# Mutating a minibinder against a sigma-70 factor

The target is a sigma-70 family RNA polymerase sigma factor from the PVC group.

Target sequence: MQSRHEQFADLFILCQDRVYAYVVSLLARRADAEEVFQQTSMILWRKWDEFSPGGDQAGDFVRWACGIAHFEVMNHLRKAERRVVALDRDVMDLIAAEQLQLHDELSERRAALEHCLGQLPPRQRELLESAYAGVEPIKDIARRLGQTANAAYVALRRIRHAVADCITRRVARGAE

Starting binder: MNKKERKLFNFLLLAEIPFDEGKEELKEIAEKMGEFSSAEEVLEYLAEELKKVPPSVKKKVIKIYLLIVDLIVEEERE

Here is the predicted structure of the unmutated complex.
């Protein structure tokens, strides 16, 4: 049987990136987000005995932790006497709601993308990855692959749609 | 997933989910995002755009914003 301290540590390790992403989404600046996240983490430990999960222990932990983080974000913004880019309150509320929902969707899409990229013929995958790395102009990539720039643009459009369709099909099956 | 793969993943999601289904505003936002050299600059830009975009595209812009947040978080784990 796991101790209460070990339960907290496991949940925190599992969930901390989601809580940190929540703070980043509300503050935008890394220095501010790191400070608030540290404060939030200490409070989560101090209030650990108040955490009472239902059937979704990790999801309930994230919701509980993000509620505490939200309060700490508001305290931070009040003290800082703003001229930093700040989100409108309505936008912050929408972001908070979408953050929890998007995390699950993002995990599914990431797995699907890895699968769908693996199905591409090697030349198509190389063209796609080189283009989206953003290091060299499309004309140089095309020349290296024995194509015109226009042919590479046309191929990229076709490859993107094929990958998007593949992702959509895989995510739709997983949602059932 | 390495840094290049994360960048490709986020860019493909941005390119396919919001822009093929979106309005001209989404295409303009995507082009403008490419002008910035850091994810934090992109977040600041998107925060300002969220004040202006019509309701019909606001949820999609929020999804883009949160994908950029995910990029920031993943980069800090390197």
């Amino acid at each position: 049987m796991q101790s209460r301290h070990e339960q907290f540590a496991d949940l925190f390790i599992l969930c901390q990136d989601r809580v940190y992403a929540y703070v980043v989404s509300l503050l935008a600046r890394r220095a501010d987000a790191e400070e608030v996240f540290q404060q939030t983490s200490m409070i989560l430990w101090r209030k650990w005995d108040e955490f009472s999960p239902g059937g979704d222990q990790a999801g309930d932990f994230v919701r509980w932790a993000c509620g505490i983080a939200h309060f700490e974000v508001m305290n931070h913004l009040r003290k800082a006497e703003r001229r930093v880019v700040a989100l409108d309150r309505d936008v912050m509320d929408l972001i908070a709601a979408e953050q929890l929902q998007l995390h699950d969707e993002l995990s599914e899409r990431r797995a699907a993308l890895e699968h769908c990229l693996g199905q591409l013929p090697p030349r198509q995958r190389e063209l796609l990855e080189s283009a989206y790395a953003g290091v060299e102009p499309i004309k140089d990539i095309a020349r290296r692959l024995g194509q015109t720039a226009n042919a590479a643009y046309v191929a990229l459009r076709r490859i993107r749609h094929a990958v998007a369709d593949c992702i959509t099909r895989r995510v739709a099956r997983g949602a059932e | 997933m390495n840094k290049k793969e994360r960048k490709l993943f986020n860019f493909l999601l941005l390119a396919e989910i919001p822009f093929d289904e979106g309005k001209e505003e989404l295409k303009e936002i995507a082009e403008k995002m490419g002008e910035f050299s850091s994810a934090e600059e992109v977040l600041e830009y998107l925060a300002e755009e969220l004040k202006k975009v019509p309701p019909s595209v606001k949820k999609k812009v929020i999804k883009i914003y949160l994908l950029i947040v995910d990029l920031i978080v993943e980069e800090e784990r390197e």

Every structure and outcome here is a computer model's prediction, and none is a laboratory measurement.

## F9->R and Y65->T

The starting binder is our first template, the best design so far. Its F9 has no steady target contact, while Y65 touches target S25 and I95 and hydrogen-bonds to the S25 backbone. With F9->R and Y65->T, predicted binding is weaker. Neither new residue holds a contact, and the binder shifts. Threonine is probably too short to replace the ring.

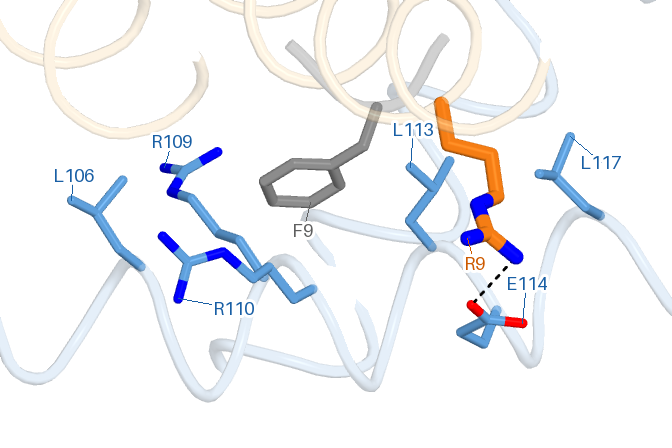
F9->R, old side chain gray and new orange, with target residues including R109, R110 and L113 in blue. Only one of the repeated predictions is pictured each time, with dashes for its possible hydrogen bonds; the discussion ignores those that don't recur across predictions.

## K63->R and E75->I

Binder K63 forms a salt bridge with target E105, and binder E75 with target R30. The variant carrying K63->R and E75->I scores about level with the template, which stays. R63 keeps the bridge and adds target L102, while I75 loses contact. Either the E75 bridge matters little or the changes offset each other.

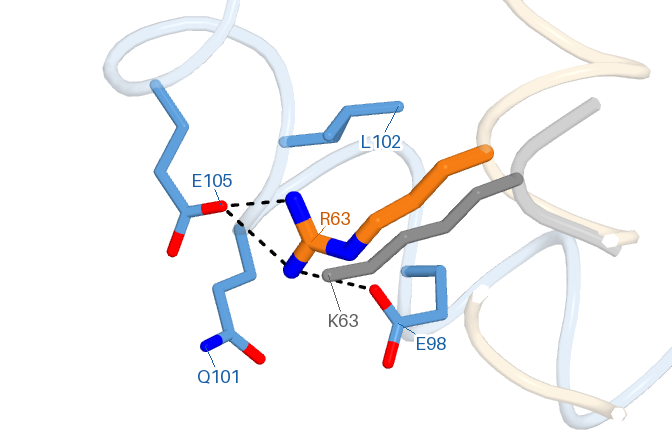
K63->R with target E98, Q101, L102 and E105.

## E40->I and E74->S

E40->I replaces a glutamate that grazes target A28 and R30, and E74->S one that pairs with target R110. The result is a predicted loss. The binder cannot be placed reliably, so its contacts are unknown, though losing the charge opposite R110 may contribute.

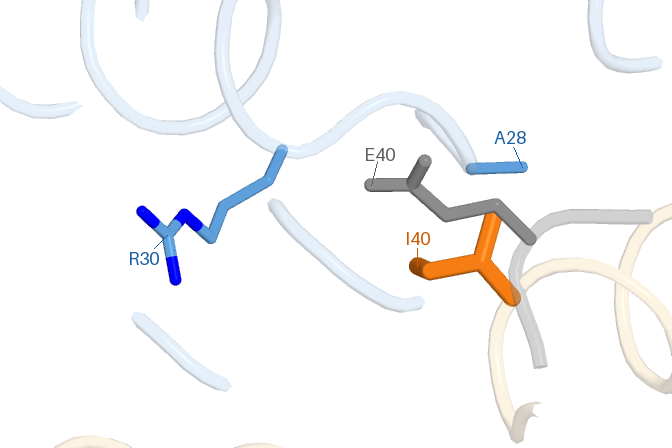
E40->I with target A28 and R30.

## F11->L and K23->E

Neither F11 nor K23 of the binder steadily touches the target. Together, F11->L and K23->E are predicted to improve binding, and this variant becomes the template. The new residues also lack steady contacts, but binder F19 and D20 now reach target Y132 and Y153, and binder E16 trades target R160 for R109. The benefit seems indirect, perhaps through a resettled loop.

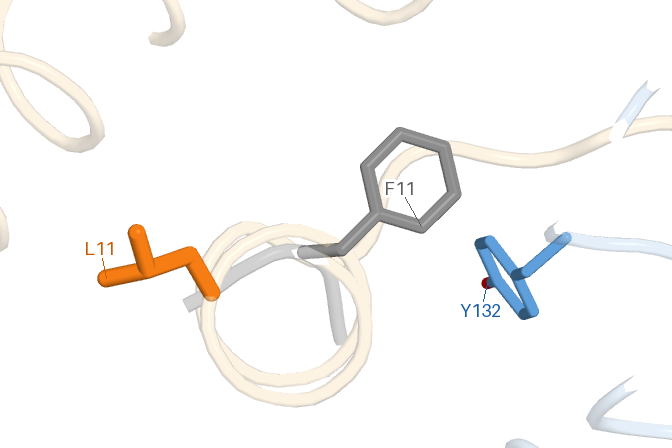
F11->L with target Y132.

## I17->M and L43->F

Binder I17 hydrogen-bonds through its backbone to target Y132, and binder L43 rests on target A28. I17->M with L43->F leaves predicted binding about the same and is not kept. F43 adds target L26, V85 and L87, but the binder shifts, and its M17, F19 and D20 lose contacts. Gains on one patch may cancel losses on another.

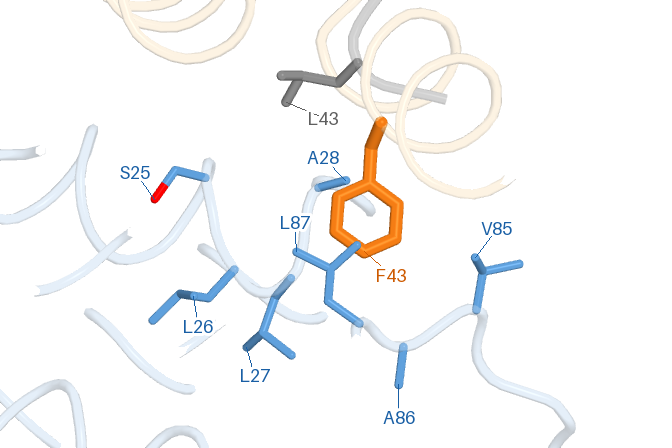
L43->F with target L26, A28, V85 and L87, the old binder overlaid on the new pose.

## L8->A and L67->E

L8->A shortens a leucine with no steady partner, and L67->E puts a charge where leucine meets target L106. This variant scores below the template. E67 keeps L106 and pairs with target R109, while binder F19 and D20 let go of target Y132 and Y153. A salt bridge may be poor compensation for lost hydrophobic surface.

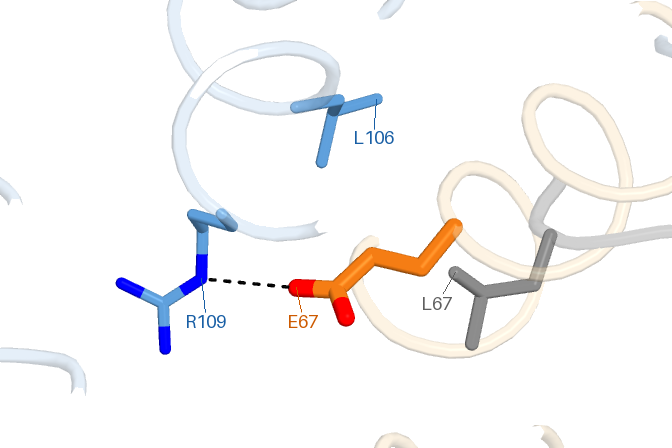
L67->E with target L106 and R109.

## L14->D and I72->L

Binder L14 lies against target R109, R110 and L113, and binder I72 against target V24. L14->D and I72->L are predicted to impair binding. The pose changes, D14 makes no steady contact, and L72 only brushes target V24 and R30. Lost packing at either site could be responsible.

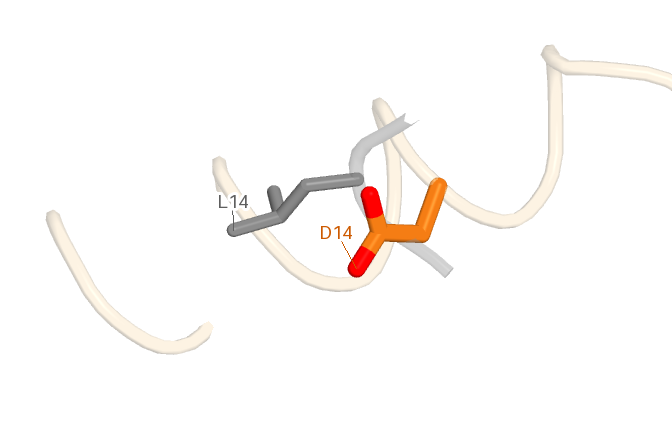
L14->D, the old binder overlaid on the new pose, with no target residue close enough to draw.

## D20->W and Y65->I

D20->W replaces a loop residue that touches target Y153 and pairs with R157, while Y65->I removes the ring beside target S25 and I95. Predicted binding is far weaker. No trustworthy pose emerges, so contacts cannot tell us which mutation costs more.

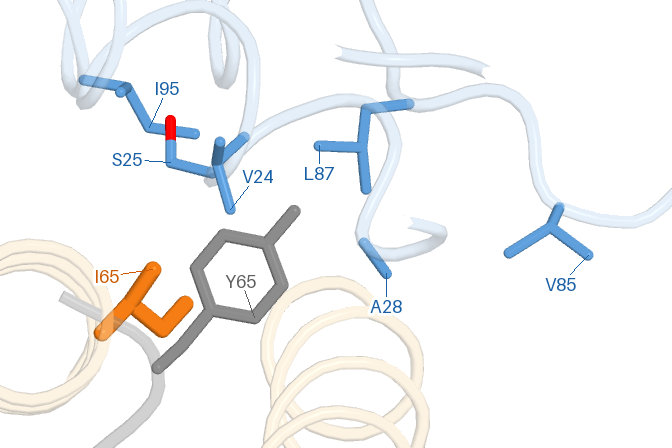
Y65->I with target residues including S25, L87 and I95.

## N10->F and E31->Q

Binder N10 touches target L113, and binder E31 just reaches target G134. After N10->F and E31->Q, the design is predicted to bind more weakly. Neither replacement holds a contact, and binder F19 and D20 lose target Y132 and Y153. Phenylalanine may be too bulky for the asparagine's place.

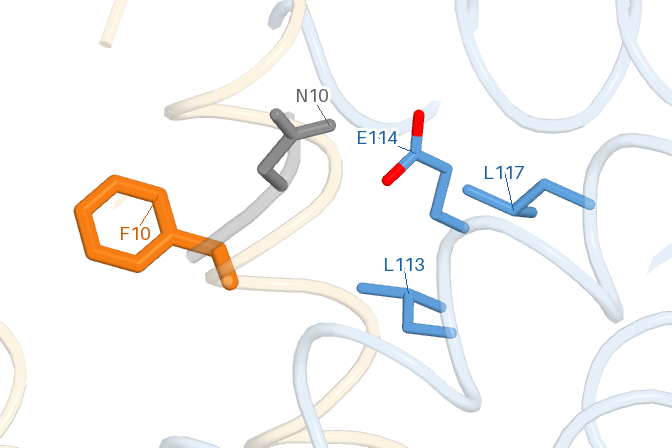
N10->F with target L113, E114 and L117.

## L14->E and E76->D

L14->E changes the leucine against target R109, R110 and L113, and E76->D shortens an acid contacting target Y20 and R30. Predicted binding is essentially unchanged, so the template stays. Both residues keep their partners, with E14 hydrogen-bonding to the R110 backbone and D76 to Y20. Glutamate's extra methylene may preserve packing at position 14 that aspartate cannot.

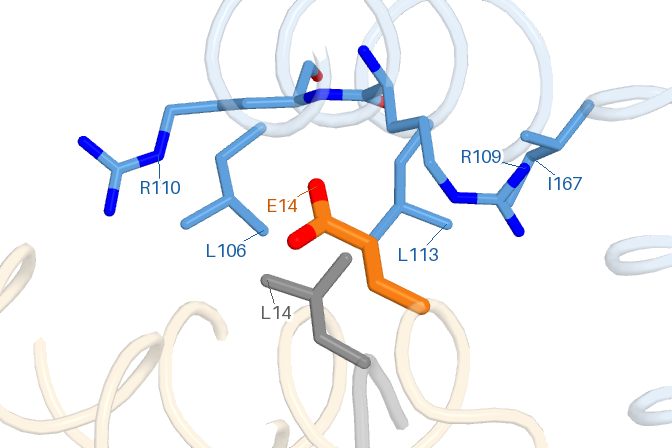
L14->E with target residues including R109, R110 and L113.

## F9->P and Y65->W

In the current template, F9 nestles among target L117, L128, E129 and Y132, and Y65 still meets target S25 and I95. F9->P with Y65->W gives a predicted loss. W65 keeps the backbone hydrogen bond and reaches target A28, V85 and L87, but P9 retains only Y132. Proline, which also disrupts helices, is the likelier cause, though it is not tested alone.

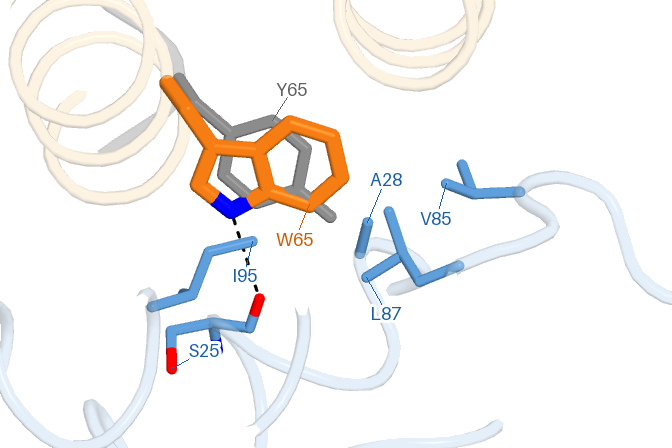
Y65->W with target S25, A28, V85, L87 and I95, the old binder overlaid on the new pose.

## K27->F and A39->L

K27->F and A39->L alter positions in the binder's second and third helices that lack steady target contacts. The variant is predicted to bind more tightly and becomes the template. Neither new residue engages the target, but binder K63 and L66 gain target L102, while binder D70 loses its bridge to target R110. Contacts offer no direct explanation, although better packing within the binder is possible.

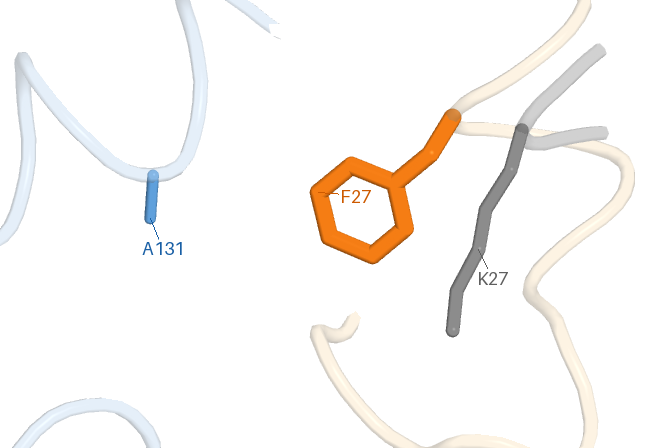
K27->F with target A131.

## P54->S and L67->E

Binder P54 sits in a loop without a target partner, and binder L67 now touches target L106 and R110. With P54->S and L67->E, the variant scores far below the template. E67 stays on L106 and pairs with R110, so this glutamate again accompanies a loss despite a salt bridge. Removing proline may also loosen the loop.

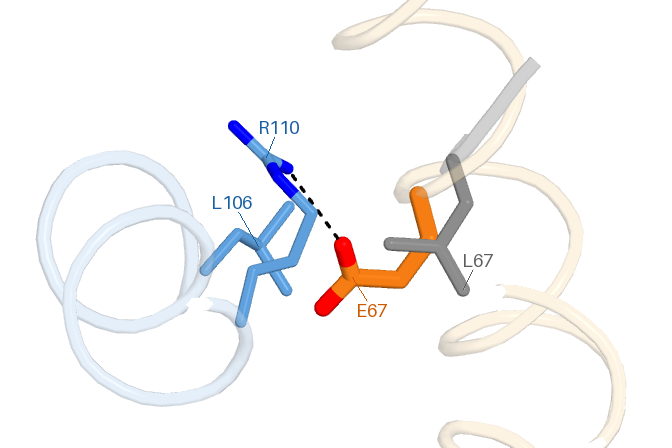
L67->E with target L106 and R110.

## K7->R and K58->R

K7->R and K58->R both preserve positive charge. Of the two lysines, only K58 has a steady contact, with target L94. The outcome is a predicted gain, and both mutations join the template. R58 keeps L94 and R7 stays free, while binder M1 and K59 pick up target E129 and E98. Other contacts disappear, leaving the reason unclear.

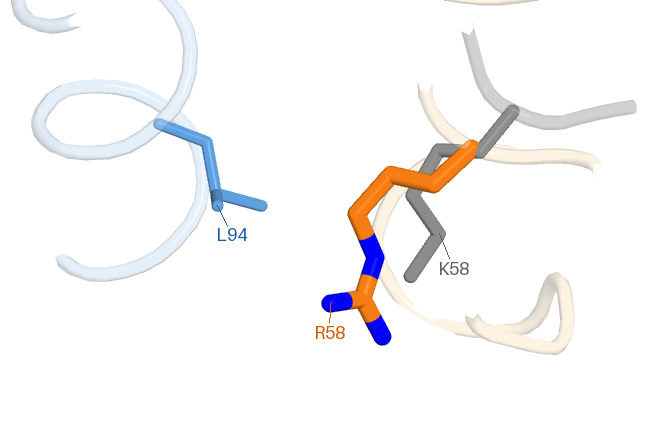
K58->R with target L94.

## L14->F and L67->N

Both binder leucines touch target R110, with L14 also on target R109 and L113, and L67 on target L106. L14->F and L67->N are predicted to impair binding severely. The binder moves, leaving F14 skimming target R160 and N67 hardly reaching its old partners. This patch may suit neither a bulky ring nor a short polar side chain.

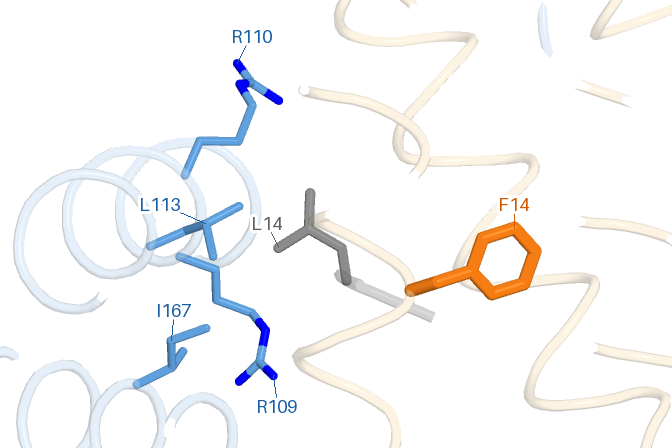
L14->F with target R109, R110, L113 and I167.

## F9->Y and A47->I

F9->Y adds a hydroxyl to the ring among target L117, L128, E129 and Y132, and A47->I enlarges the residue facing target L87. A large predicted loss follows. Both keep their partners, but the pose shifts, binder L13 and I17 lose target Y132, and binder D20 loses target Y153. Extra bulk at either site may displace the binder.

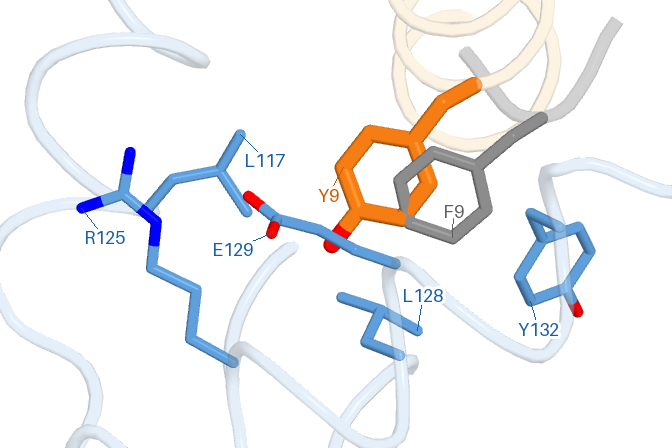
F9->Y with target L117, R125, L128, E129 and Y132.

## F19->H and E74->A

Binder F19 sits among target A131, Y132, Y153 and L156, while binder E74 pairs with target R110. With F19->H and E74->A, predicted binding is much weaker. In an altered pose, H19 meets target R157, R160 and H161, and A74 has no steady partner. Both the lost hydrophobic contact and the lost bridge plausibly matter.

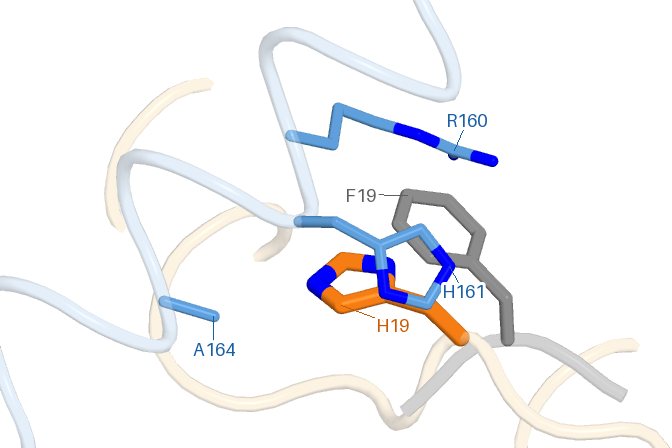
F19->H with target R160, H161 and A164, the old binder overlaid on the new pose.

## D20->F and K59->N

Binder D20 hydrogen-bonds to target Y153, and binder K59 pairs with target E98 and touches L102. The variant with D20->F and K59->N is predicted to bind far more weakly. Neither replacement keeps a contact, and binder R6 loses its bridge to target E129. The missing polar interactions probably contribute.

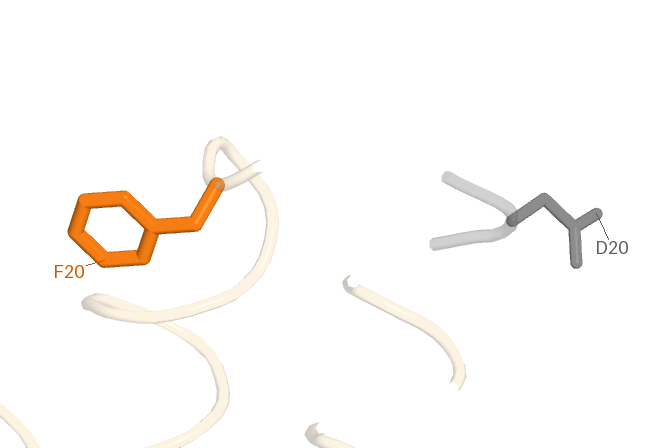
D20->F, the old binder overlaid on the new pose, with no target residue near enough to show.

## The final template

The best design carries K7->R, F11->L, K23->E, K27->F, A39->L and K58->R. It scores far above the start, with a confidently predicted interface.

Final binder: MNKKERRLFNLLLLAEIPFDEGEEELFEIAEKMGEFSSLEEVLEYLAEELKKVPPSVRKKVIKIYLLIVDLIVEEERE

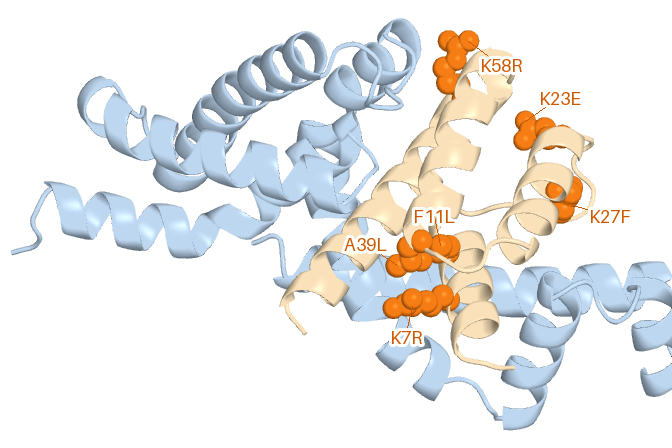
The final complex, target pale blue and binder pale orange, with side chains that differ from the start as orange spheres.

## What the predictions favor

Mutations come in pairs here, so preferences at single positions are inferences. The binder's fourth helix carries much of the modelled interface. Predictions favor tyrosine at 65 against target S25 and I95, leucine at 67 against target L106 and R110, an acid at 74 opposite R110, and a positive charge at 59 opposite target E98. Binder V69, I72 and V73 supply hydrophobic contact around target A21 and V24.

The binder's first helix and following loop cover another patch. Phenylalanines are favored at 9 and 19 around target Y132, aspartate at 20 beside target Y153, and leucine at 14 beside target L113, where glutamate also seems tolerated.

The predicted gains leave all these residues in place and come mostly from positions without steady target contacts. The predictions argue against replacing binder F9 or Y65, making 67 polar, removing the charge at 74, or placing an aromatic ring at 20.